# A nanobody against a bacterial HpcH/HpaI aldolase domain

The target was a bacterial HpcH/HpaI aldolase/citrate lyase domain-containing protein.

Target sequence: MLTSPLRLLFITNQPEVAAYVCARGVDRVFVDLEVLGKHERQGHLDTVISRHSLADVTRVRESVPPGKLLVRVNPVNPGSAEEVDEVLRRGADVVMLPMFRTPAEVETFCALVAGRARVCLLVETLGAMESLGRFSGCAASTRSTSG

Starting nanobody: QVQLQESGGGLVQAGGSLTLSCAVSGLTFSSYIFGWFRQAPGKEREFVAAIFGSTGITYYTDSVKGRFTISRDNAKNTVFLQMNSLKPEDTAVYYCAAESIFSVTNFTEPEDMRYWGQGTQVTVSS

Every structure and outcome here was predicted by computation, and none was measured in an assay.

## The CDRs and the target's E107 and R118

The first candidate was S54L, numbering straight along the nanobody chain. The CDR2 serine had hydrogen-bonded through its backbone to the target's E107. The predictions suggested that the swap might leave the binder about as potent as the starting design, our reference. Leucine kept the bond and leaned on the target's P103 and A104, but that extra nonpolar contact apparently bought little.

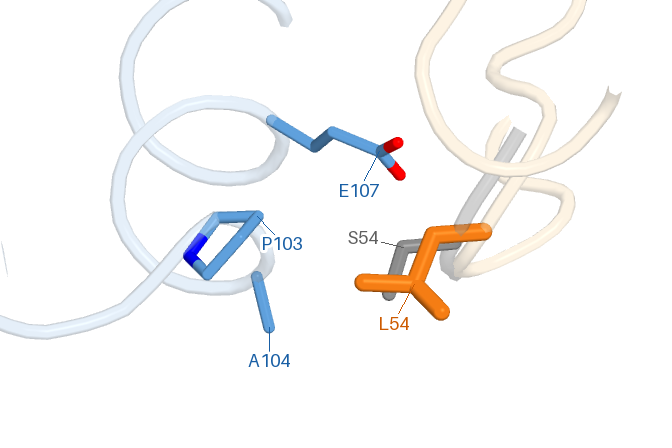
S54L beside the target's P103, A104 and E107, with the old side chain gray, the new one orange and target residues blue. In every panel, a dashed line is a polar contact in that particular model; a bond that most other predictions lack is treated as absent in the text.

Next came S30R/S100A, at serines that only grazed the target's E107 and F135, respectively. With these swaps, the binder was predicted to engage about as readily as before. Alanine settled against F135, while arginine stayed at the fringe of E107, probably too peripheral for its charge to help. Neither was kept.

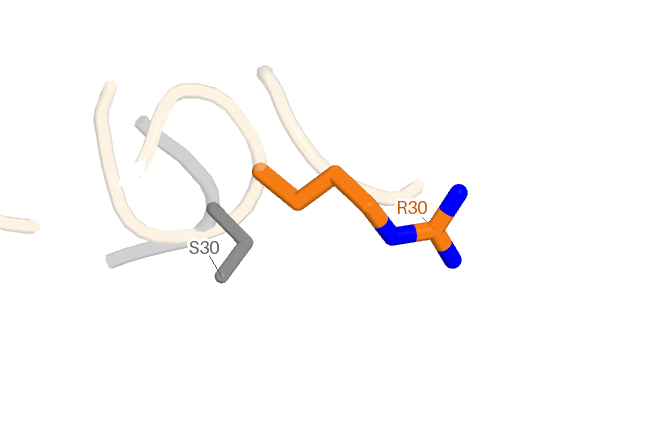
S30R, with no target residue close enough to draw.

Now consider D112N, at a CDR3 aspartate that formed a salt bridge with the target's R118. It worsened predicted binding and was dropped. Asparagine barely reached R118, and the binder's I57 lost the target's A111. Since the amide has nearly the shape of aspartate, the missing negative charge was the likely cost.

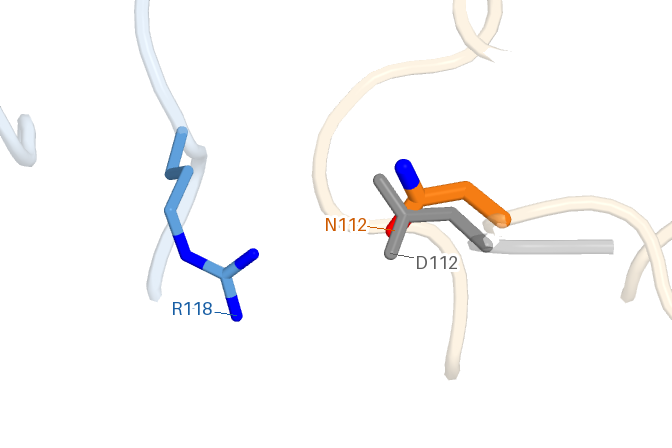
D112N with the target's R118.

S103V changed a CDR3 serine that had no steady contact with the target. Basically, it pushed computed binding upward, and this candidate became the reference. Valine made no steady contact either, so the contacts did not explain the gain.

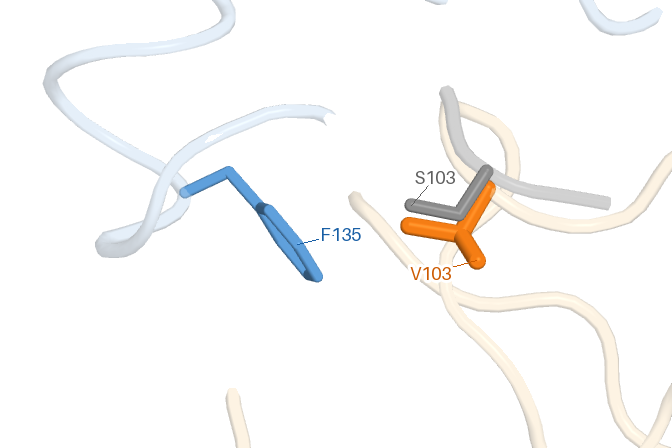
S103V near the target's F135.

In S31G/Y59L, the CDR1 serine had rested on the target's F135 and the CDR2 tyrosine on its A114. The pair was predicted to make the binder more potent, and both swaps joined V103 in the new reference. Glycine only brushed E107, and leucine lay against A111. Elsewhere, the binder's S54 gained a hydrogen bond to E107 and its N106 reached R118. Smaller side chains may have let the loops settle more closely, though neither swap could be credited alone.

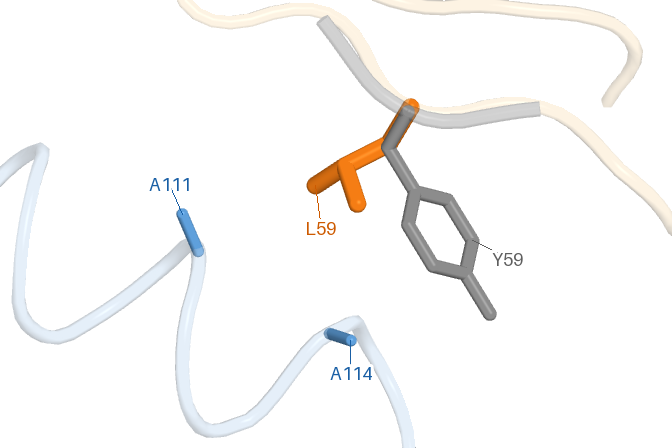
Y59L with the target's A111 and A114.

## The binder's aromatic side chains

F52L/F107Y altered two binder phenylalanines: F52 had covered the target's helical E107, C110 and A111, and F107 had touched its A114. So changed, the binder was predicted to attach less readily, and the pair was set aside. Tyrosine spread over C110, A114 and G115 and hydrogen-bonded to the A114 backbone, but leucine held only E107. Uncovering part of the helix may have outweighed the new contacts.

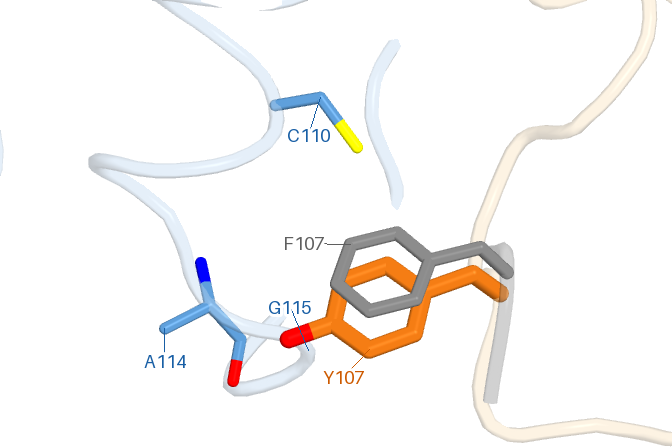
F107Y with the target's C110, A114 and G115.

Take F102M/T105V, both in CDR3. The phenylalanine had nestled among the target's F100, P103, V106, S131, L132 and F135. The threonine had hydrogen-bonded to R118, lain against it, and paired backbone to backbone with V119. The swaps left modelled binding about where it was, and the reference stood. Methionine touched F100, L121, S131 and L132, plausibly serving as another large hydrophobe. Valine lost the R118 hydrogen bond but kept the packing and backbone pairing. The binder's D112 also lost its salt bridge, so that link was apparently dispensable in some settings.

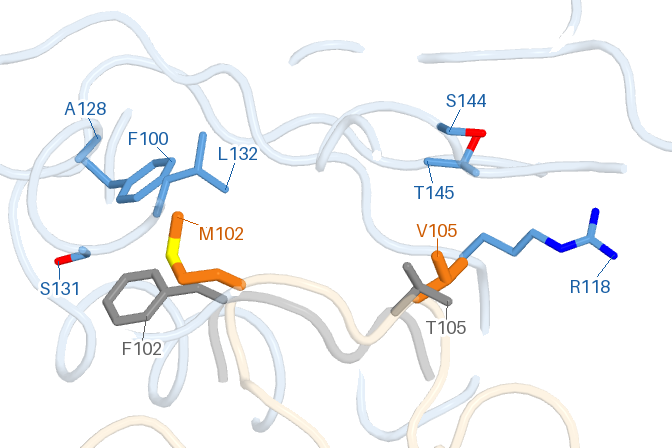
F102M/T105V among target residues including F100, R118, S131 and L132.

F52V changed only the binder ring lying across the target's E107, C110 and A111. It drove predicted binding sharply downward and was discarded. No reliable pose emerged, so there were no new contacts to read. Valine was probably too short to cover that stretch of helix.

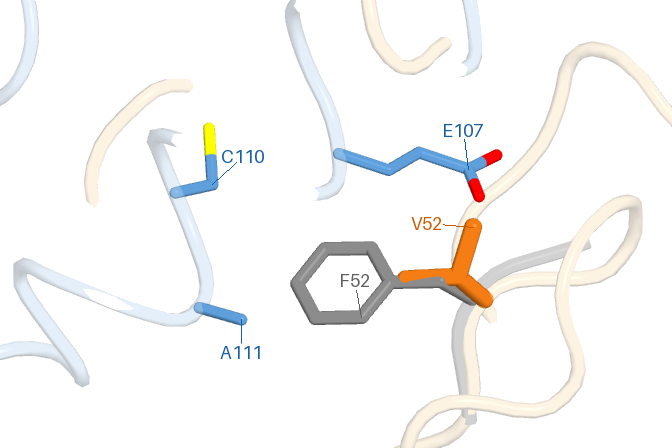
F52V laid onto the earlier design's pose, with the target's E107, C110 and A111.

F52H put histidine in place of the same ring, over the same helical residues. The predictions pointed to a far less potent binder, and the phenylalanine stayed. Again, the complex could not be modelled with confidence. Aromaticity alone seemed insufficient, perhaps because histidine is smaller and more polar than this patch would accept.

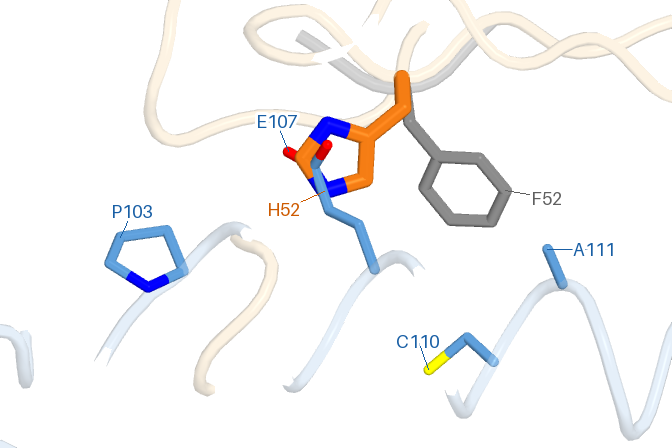
F52H laid onto the earlier design's pose, with the target's P103, E107, C110 and A111.

F52Y/E109Y paired another swap at that ring with one at a CDR3 glutamate that barely reached the target's R118. This binder was expected to engage as readily as the reference, which stayed in place. Y52 preserved the contacts with E107, C110 and A111, and Y109 lay against R118. Alongside the leucine, valine and histidine results, this suggested that position 52 needed a six-membered aromatic ring.

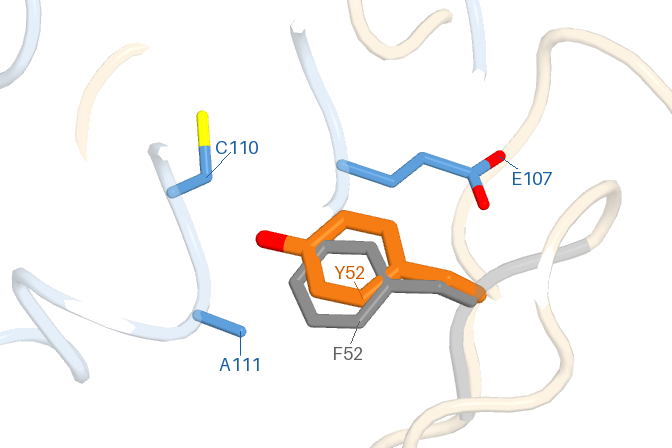
F52Y with the target's E107, C110 and A111.

## The target's helix and the surface around F135

Consider next T55R/I101Y. The CDR2 threonine had touched the target's A104 and E107, hydrogen-bonding to E107 through both backbone and side chain, while the CDR3 isoleucine sat on V106, E107 and C110. The pair weakened computed binding and was not retained. Arginine kept the backbone bond, but its side chain bonded to the target's T108 instead. Tyrosine traded C110 for P103 and hydrogen-bonded to E107. The binder's S54 lost a bond to E107, and its F102 lost L132, so the added bulk may have disturbed a close fit.

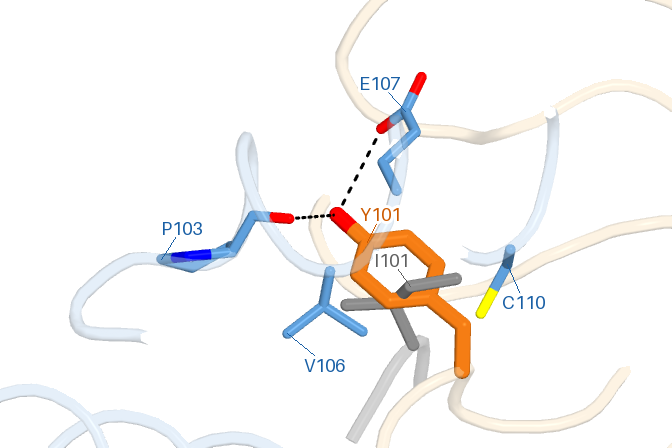
I101Y with the target's P103, V106, E107 and C110.

In G53K/F102S, the glycine had made a backbone hydrogen bond to the target's E107, and the phenylalanine had filled the largely nonpolar patch around F100 and F135. In short, predicted binding went down, and the reference was unchanged. Lysine scarcely touched E107 despite its opposite charge, and serine retained only L132. The lost bond, the emptied patch or both could have been responsible.

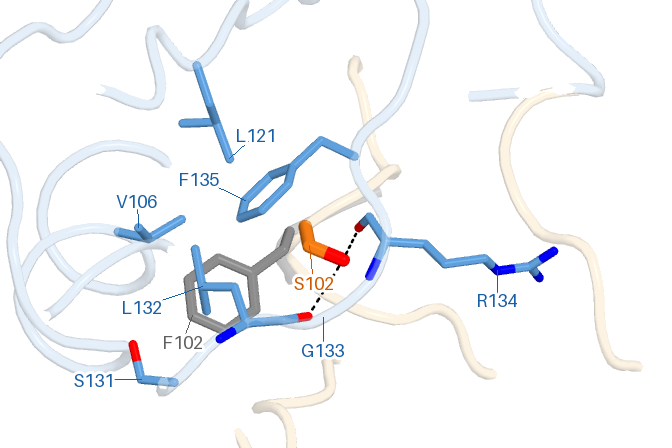
F102S among target residues including V106, L121, S131, L132 and F135.

I57E/V103T changed a CDR2 isoleucine resting on the target's A111 and a CDR3 valine that just skimmed S136. Together they were predicted to render the binder less potent, and neither was kept. Glutamate still touched A111, threonine grazed S136, C138 and R143, and the binder's N106 lost R118. A charge against alanine's methyl group was a plausible penalty, although the swaps were not separated.

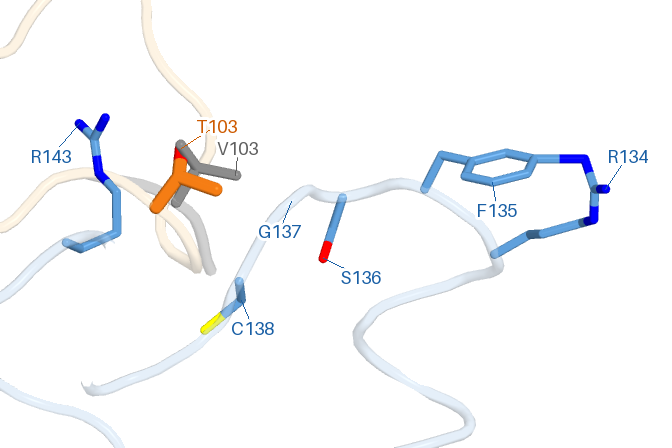
V103T near target residues including S136, C138 and R143.

## CDR3 along the target's loops

N106T replaced a binder asparagine that hydrogen-bonded to the backbone of the target's G115 and lay against G115 and R118. With threonine there, the binder was modelled as engaging less readily, so asparagine stayed. Only the packing on G115 survived, and the binder's L59 lost A111. Glycine offers little besides backbone, and the asparagine amide probably had the reach and geometry to bond to it.

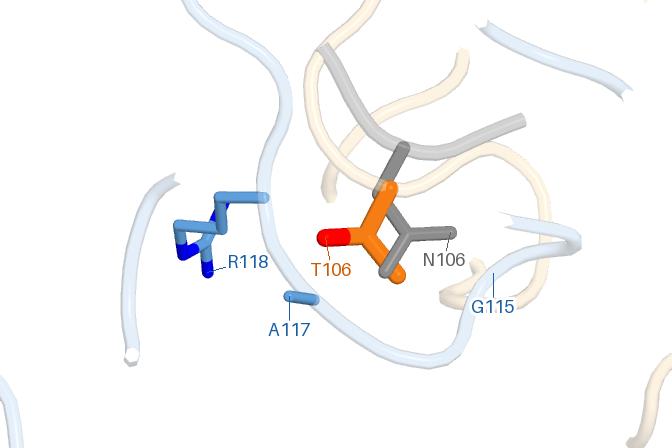
N106T with the target's G115, A117 and R118.

Then take T108H, at a binder threonine in slight contact with the target's G115. It left predicted binding essentially alone and was not adopted. Histidine rested on G115, while the binder's T105 stopped packing against R118, perhaps an even trade at the edge of the interface.

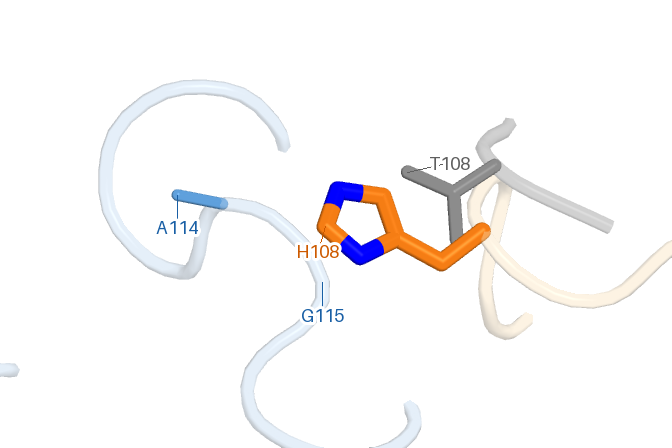
T108H with the target's A114 and G115.

V103E returned to the binder valine that skimmed the target's S136. Basically, it moved computed binding nowhere, and valine remained. Glutamate formed a salt bridge with the target's R143, whose benefit may have been offset by the cost of shedding water. Evidently this position did not have to be hydrophobic.

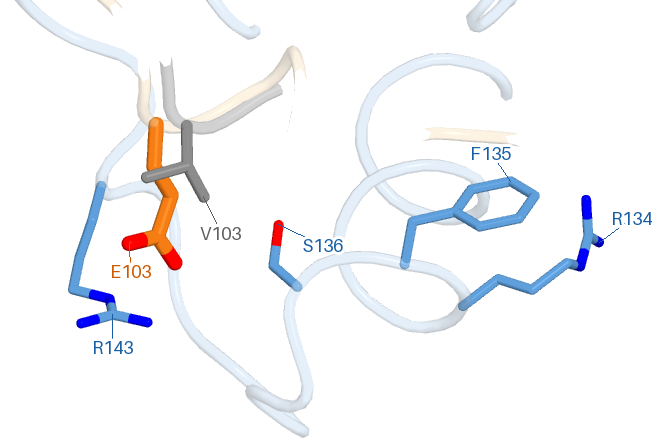
V103E with the target's R134, F135, S136 and R143.

In L59I/N106I, the leucine had touched the target's A111, and the asparagine had bonded to the G115 backbone beside R118. The predictions suggested a less potent binder than the reference, and the pair was dropped. I59 kept A111, and I106 packed along G115, A117 and R118, but the hydrogen bond disappeared, as did the salt bridge from the binder's D112. As with threonine at 106, packing seemed a poor substitute for the amide's bond.

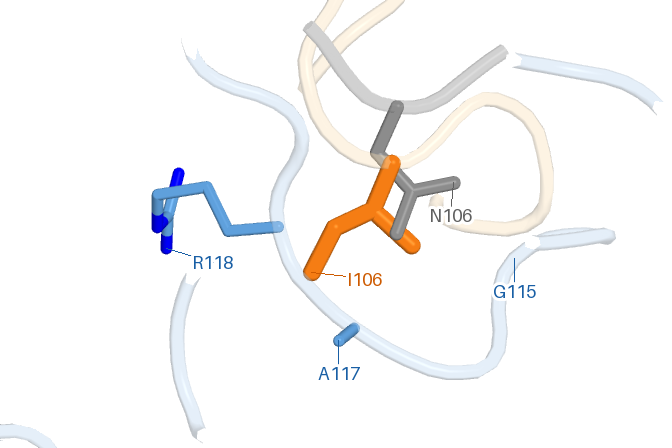
N106I with the target's G115, A117 and R118.

G53R/N106W changed the binder glycine bonded to the target's E107 and the asparagine bonded to its G115. Carrying both, the binder was predicted to attach far less readily, and the swaps were discarded. No trustworthy pose was found. Large side chains may have crowded these close approaches, but the loss could not be assigned to either one.

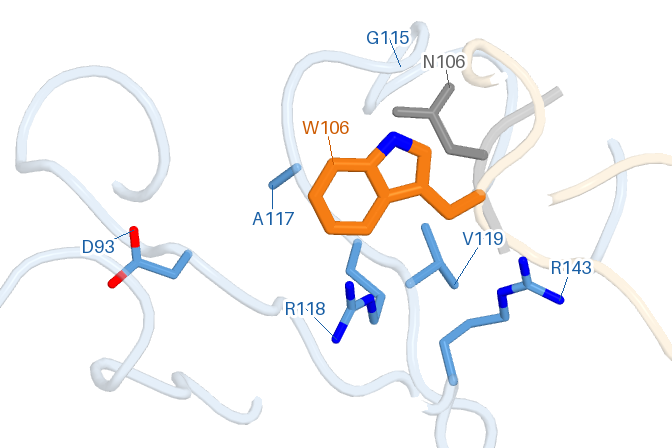
N106W among target residues including G115, A117, R118 and V119.

## What the target asked of a binder

The best design overall was S31G/Y59L/S103V, with a confidently modelled interface and better predicted binding than the start.

Final nanobody: QVQLQESGGGLVQAGGSLTLSCAVSGLTFSGYIFGWFRQAPGKEREFVAAIFGSTGITLYTDSVKGRFTISRDNAKNTVFLQMNSLKPEDTAVYYCAAESIFVVTNFTEPEDMRYWGQGTQVTVSS

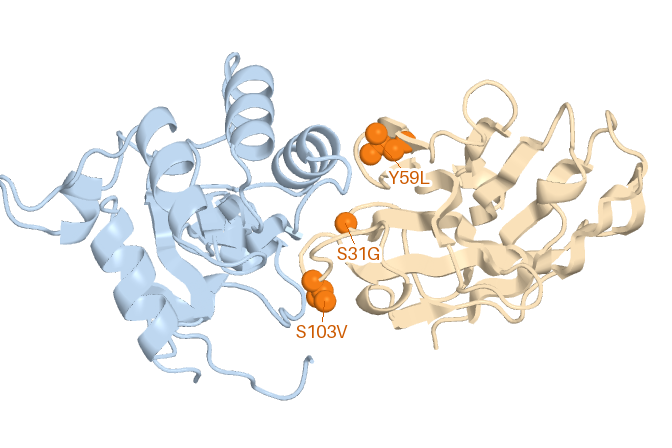
The final complex, with the target pale blue, the binder pale orange and side chains that differ from the start as orange spheres.

Against the target's helix, the predictions favored a six-membered aromatic ring at binder position 52: phenylalanine, or possibly tyrosine. They favored keeping the binder's G53, S54 and T55 hydrogen-bonded to the target's E107, with aliphatic residues at 57 and 59 on A111 and at 101 on V106 and C110.

In CDR3, they favored a large hydrophobe at 102 for the patch around the target's F100 and F135, backbone pairing from 105 to V119, asparagine at 106 for the G115 backbone, and aspartate at 112 facing R118. Valine or glutamate suited 103, for reasons the contacts left unclear.

The swaps to avoid, as modelled, were smaller side chains at 52, replacement of N106 and neutralizing D112. Bulk at 53, 55 or 101, serine at 102 and charge at 57 were also suspect, though seen only in paired swaps. New contacts at the rim, even a salt bridge, did not by themselves improve predicted binding.